User: How does this starting minibinder sit on its target, the TFB5 subunit of the transcription and DNA repair factor IIH from Microstromatales?

Target: MRAIRSTLLTCDAALKQLLLSLEESRPNNARFVIEDLDETHLLVDSSMVDEIRSLLQEELDKNSWSLQEGA

Starting design: PLNRGEPYTLAEALRELMENGLDADSRRIFVRKKGESHWRRYDAPYSPDYTLKDAIDAAIRAYGLSKDDVEFIIVLN

Structure prediction before any mutation:
Amino acid sequence: MRAIRSTLLTCDAALKQLLLSLEESRPNNARFVIEDLDETHLLVDSSMVDEIRSLLQEELDKNSWSLQEGA
Amino acid sequence: PLNRGEPYTLAEALRELMENGLDADSRRIFVRKKGESHWRRYDAPYSPDYTLKDAIDAAIRAYGLSKDDVEFIIVLN
Repeated sequence: MRAIRSTLLTCDAALKQLLLSLEESRPNNARFVIEDLDETHLLVDSSMVDEIRSLLQEELDKNSWSLQEGA
Repeated sequence: PLNRGEPYTLAEALRELMENGLDADSRRIFVRKKGESHWRRYDAPYSPDYTLKDAIDAAIRAYGLSKDDVEFIIVLN
């Protein structure tokens, strides 16, 4: 049984699916999603919030595709 | 208000969760507004029909917090 500091992340469905995809490709010790709450909410490890931001930025830059939404 | 639940330090909250965090019919969580130094305890039902999302929503409501501005400590198996 482990106690984990968690941040509630509110995001649109496209961003949420991107985050879940990014997590799936990571080793278990680098995963950051604690619970998939609903279509627009994730509970994430609070210590990983800054890394999550960096991963998103890197993924968007790497693909050279931006959603028209800019999310 | 002054009586919105007993404040816990991080160390106290972690100890409470390790000793009493999950039980046959209840789950204990801690919640705070981001930037505060102390945590407030919320005890939620633990059952197949009462999700972690339900517990989170209830804790936010009970303490008058905002979903955009909250942090939790929860127990995982």

Expert: All structures and binding effects here are computed, not measured. The binder's third strand pairs with a target strand: binder Phe72, Ile74 and Leu76 make backbone hydrogen bonds to target Ser6, Ile4 and Arg2, respectively. The binder's second helix rests on target Leu37 and its neighbors.

User: So if I introduce M18L and F72E, does predicted binding go down?

Expert: No, it goes up sharply, making this the current lead. Glu72 trades phenylalanine's backbone pairing for a salt bridge to target Arg5 and a hydrogen bond to target Ser46. The strand slides by one residue, so binder positions 73, 75 and 77 take over the pairing. Leu18, in the first helix, has no steady contact. Charge complementarity plausibly helps, though the substitutions aren't separated.

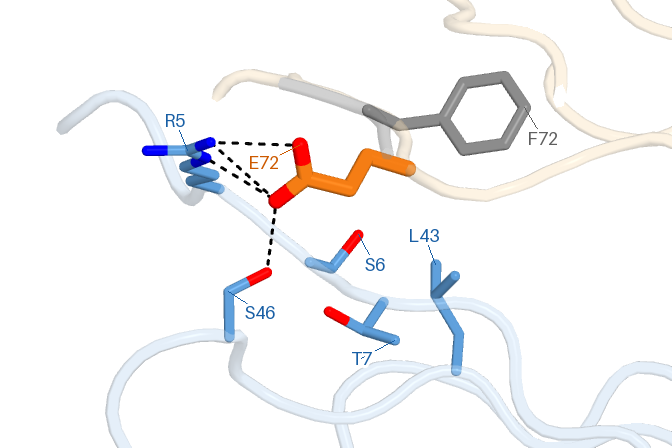
F72E near target Arg5, Ser6 and Ser46, with the old side chain gray, the new one orange and target residues blue. These views use one predicted model apiece and draw its polar contacts as dashes; only those that persist from model to model count as bonds in the text.

User: If the current lead acquires I74L and N77M, which direction would binding move?

Expert: Upward, most likely, and both are carried forward. Leu74 lies against target Arg5 as isoleucine did, while Met77, at the strand's end, keeps the backbone bond to target Arg2 and the contact with Ile4. Unchanged contacts don't explain the gain, though methionine may suit that nonpolar neighbor better than asparagine.

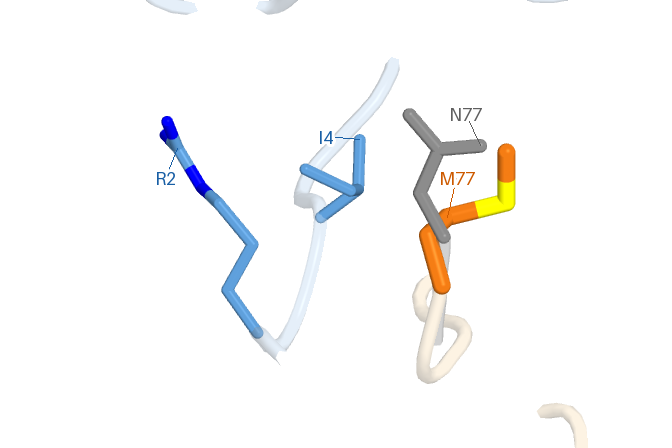
N77M beside target Arg2 and Ile4.

User: If we introduced E72F and M77D, should we expect the binder to improve?

Expert: No, expect a steep decline. Phe72 gives up the salt bridge and pairs with target Ser6 again as the pose shifts, although binder Glu71 now reaches target Arg5. Asp77 loses hold of target Arg2 and Ile4. The shifted pairing and the charge at the strand's end could both contribute.

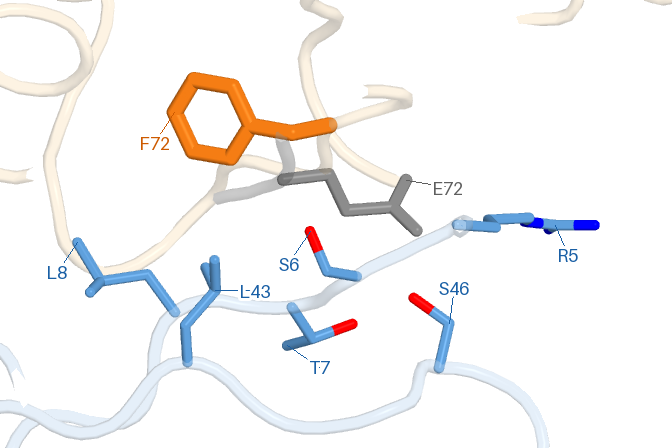
E72F among target Arg5, Ser6, Leu43 and Ser46.

User: Assess whether the K53R, I73Q variant is likely to gain or lose affinity.

Expert: It is likely to lose a lot. Arg53, in the second helix, keeps lysine's contacts with target Glu35 and Leu37 and adds a hydrogen bond to the Asp36 backbone. Gln73 still pairs with target Ser6 but no longer packs against Leu43, which suggests that lost hydrophobic contact is the cost.

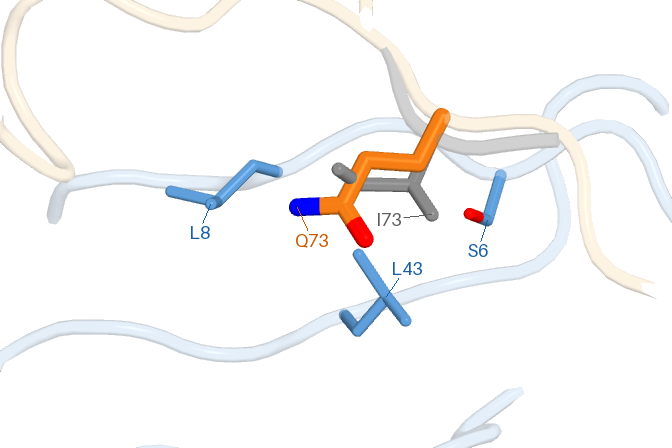
I73Q near target Ser6, Leu8 and Leu43.

User: Can you tell me whether I56V with E72L improves or worsens binding?

Expert: It worsens predicted binding greatly, and no reliable pose emerges. Valine shortens a helix side chain that touched target Leu37, and leucine cannot make Glu72's polar bonds to target Arg5 and Ser46. Either could matter.

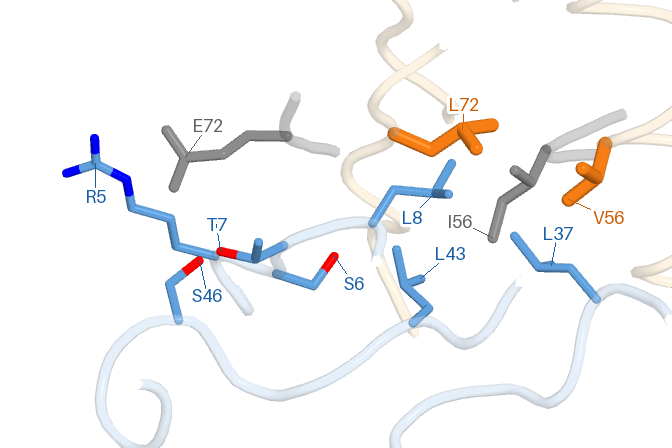
E72L and I56V overlaid on the earlier pose, near target Arg5, Leu37 and Ser46.

User: So if I introduce L17R and E71D, does binding go down?

Expert: Yes, it is predicted to drop. Leu17, in the first helix, only grazed target Ala3, whereas Arg17 lies against target Met1. Binder Leu76 meanwhile loses contact with target Met1 and Arg2, so arginine may be displacing it. Asp71 retains the backbone bond to target Leu8.

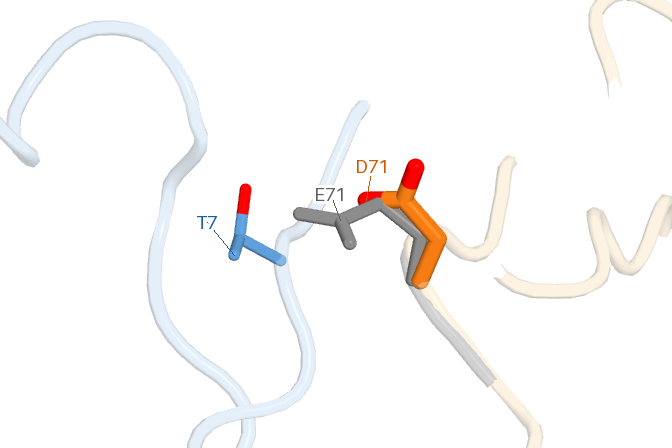
E71D beside target Thr7.

User: Suppose the current lead acquires L18V and I73K. Which way would binding move?

Expert: Far downward, most likely, with no dependable pose. Leu18 only brushed target Ala3, but Ile73 packed against target Leu43. Putting a charge at that hydrophobic spot is the likelier cause, although valine could also disturb the binder's helix.

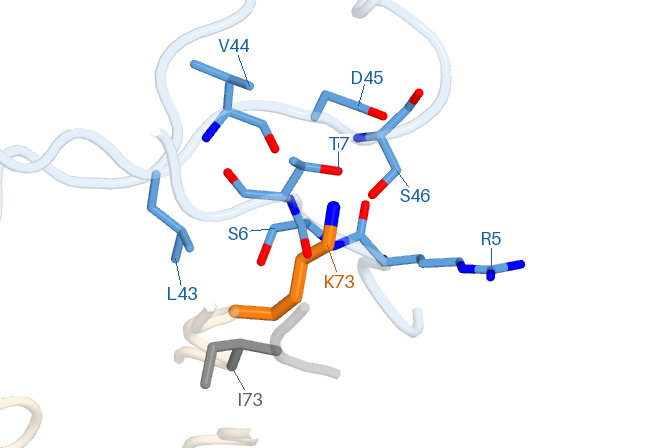
I73K overlaid on the earlier pose, near target Ser6 and Leu43.

User: Should we expect D68K and M77A to improve the binder?

Expert: No, expect a decline. Asp68, in the loop before the pairing strand, hydrogen-bonds to target Thr10 and His41, which lysine hardly reaches. Ala77 keeps methionine's contacts with target Arg2 and Ile4, but offers less surface. The lost hydrogen bonds are the more visible explanation.

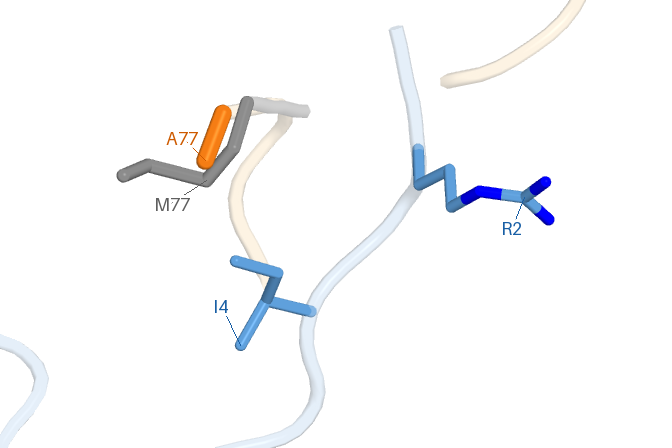
M77A beside target Arg2 and Ile4.

User: Assess whether the L22E, V31I, V75F variant is likely to gain or lose affinity.

Expert: It is likely to gain, and it becomes the current lead. Phe75 keeps valine's backbone pairing with target Ile4 and adds packing against Ile4 and Leu43, plausibly filling out that hydrophobic patch. Position 31 stays off the interface. The predicted gain comes despite loop residue 22 leaving target Met1 and binder Ile56 leaving target Leu37.

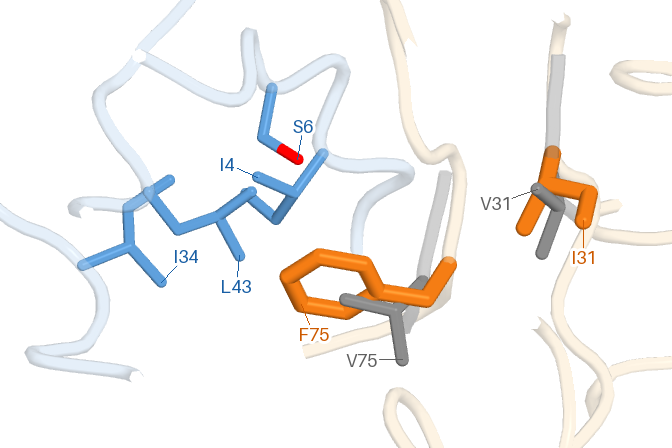
V75F and V31I, with target Ile4, Ile34 and Leu43.

User: Can you tell me whether Y8F with D57E improves or worsens binding?

Expert: Neither; the prediction looks neutral, so the current lead stays. Loop position 8 has no steady target contact either way, and Glu57, in the second helix, merely skims target Leu37. Binder Phe75 picks up target Ile34 without evident benefit.

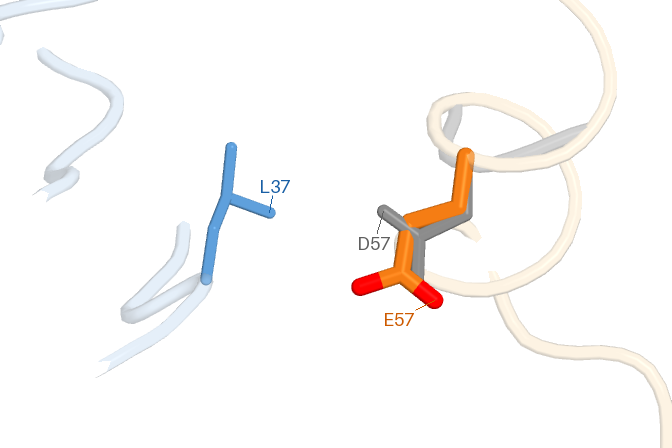
D57E beside target Leu37.

User: So if I introduce V70A and F75Y, does binding go down?

Expert: Yes, it falls steeply in the prediction. Ala70, in the loop, scarcely reaches target Leu8, which valine packed against. Tyr75 holds target Ile4 but loses Leu43, perhaps because its hydroxyl suits that patch poorly. Binder Lys67 also comes away from target Leu8 and Leu37, so hydrophobic contact thins across the site.

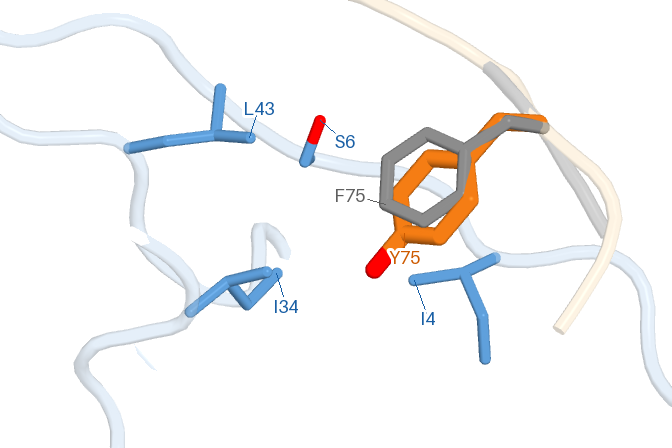
F75Y near target Ile4, Ile34 and Leu43.

User: If the current lead acquires I73H, L76Q and M77K, where would binding head?

Expert: Sharply downward, most likely, with no trustworthy pose. Ile73 covered target Leu43, Leu76 lay along target Met1, Arg2 and Ala3, and Met77 touched target Ile4. Making them all polar probably strips away the packing that supports the strand pairing.

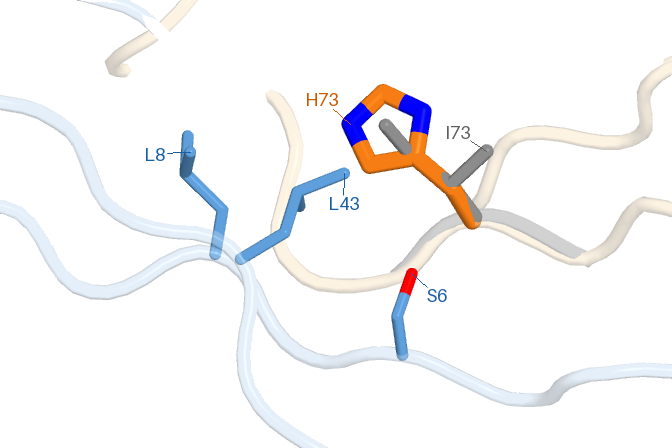
I73H near target Ser6, Leu8 and Leu43.

User: If we introduced L17W and D68Q, should we expect an improvement?

Expert: No, expect a decline. Trp17 makes fuller contact with target Ala3 than leucine did, but Gln68 loses aspartate's hydrogen bond to target His41. That histidine may favor a short, negatively charged partner.

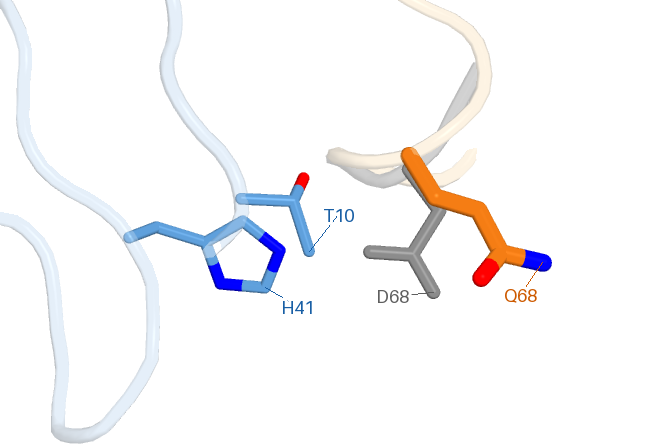
D68Q beside target Thr10 and His41.

User: Is the D68F, I73F, L74H variant likely to gain or lose affinity?

Expert: It is likely to lose heavily, and its pose is uncertain. Phe68 cannot offer aspartate's hydrogen bond to target His41, His74 replaces the leucine against target Arg5, and Phe73 may be too bulky beside target Leu43. The effects can't be separated.

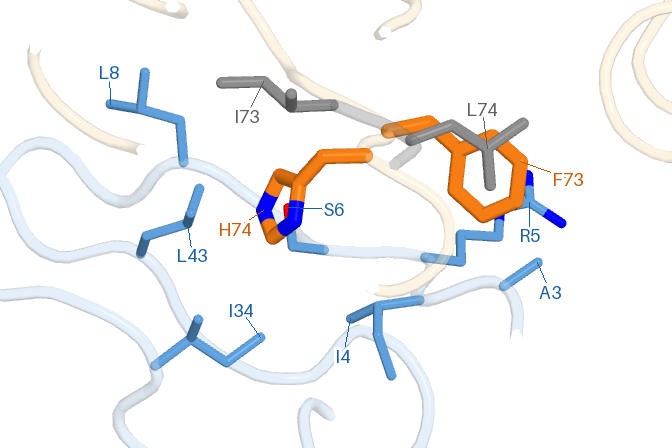
I73F and L74H overlaid on the earlier pose, near target Arg5, Ser6 and Leu43.

User: Can you tell me whether K67V with D68N improves or worsens binding?

Expert: It is predicted to worsen it. Lys67 stretches from the loop across target Leu8, Leu37 and His41 and forms a salt bridge with Asp38; valine keeps only the His41 contact. Asn68 loses the hydrogen bond to that histidine despite matching aspartate's size, hinting that charge matters.

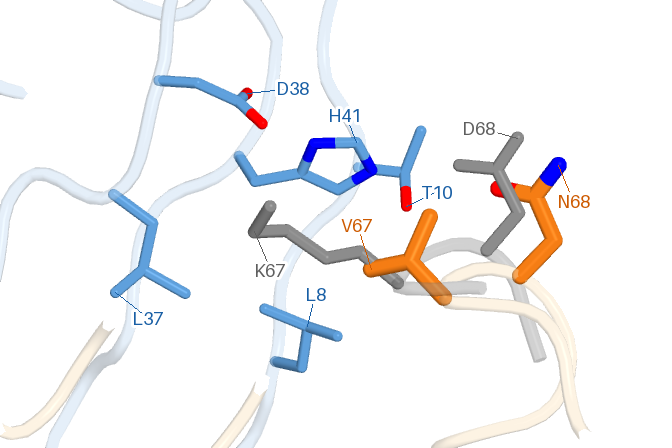
K67V and D68N among target Leu8, Leu37, Asp38 and His41.

User: So if I introduce E71F and E72D, does binding go down?

Expert: Yes, a large drop is predicted. Phe71 preserves the backbone bond to target Leu8. Asp72 keeps the charge but bonds to target Thr7 instead of Arg5 and Ser46, apparently lacking glutamate's reach. Binder Lys67 also loses target Leu8, Leu37 and Asp38, though binder Lys53 takes up that salt bridge.

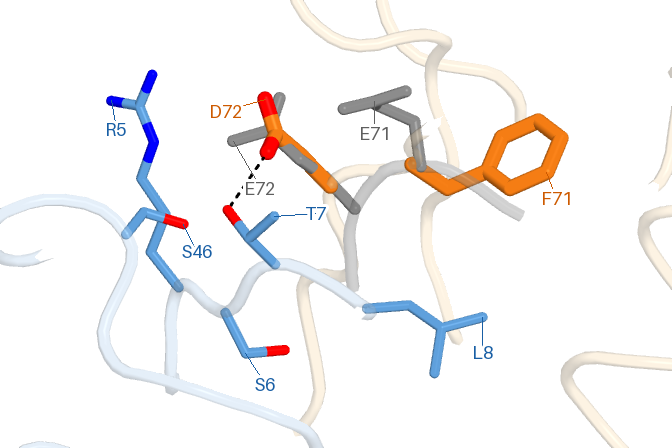
E72D and E71F near target Arg5, Thr7 and Ser46.

User: Which design comes out best overall?

Expert: The one carrying M18L, L22E, V31I, F72E, I74L, V75F and N77M. Its interface is modelled with confidence, and its predicted binding is far better than the starting design's.

Final design: PLNRGEPYTLAEALRELLENGEDADSRRIFIRKKGESHWRRYDAPYSPDYTLKDAIDAAIRAYGLSKDDVEEILFLM

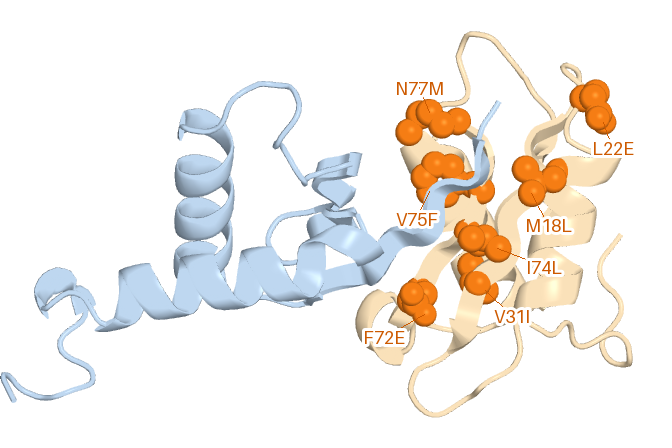
The final complex, with the target pale blue, the binder pale orange and side chains that differ from the start as orange spheres.

User: What does this target want from a binder?

Expert: The predictions favor a strand whose positions 71, 73, 75 and 77 pair with target Leu8, Ser6, Ile4 and Arg2. Hydrophobic side chains support it: Ile73 and Phe75 against target Leu43, Met77 against Ile4, Leu76 along the target's first residues, and Val70 against Leu8. Around them, the favored partners are Glu72 for target Arg5 and Ser46, Asp68 for target His41, and the long Lys67 for target Asp38 and the nearby leucines.

Substitutions came in groups, so individual preferences are inferences. Still, the predictions argue against polar or aromatic residues at 73, a shorter or nonpolar side chain at 72, losing the acid at 68, trimming 67 or 70, and adding a hydroxyl at 75 or a charge at 77.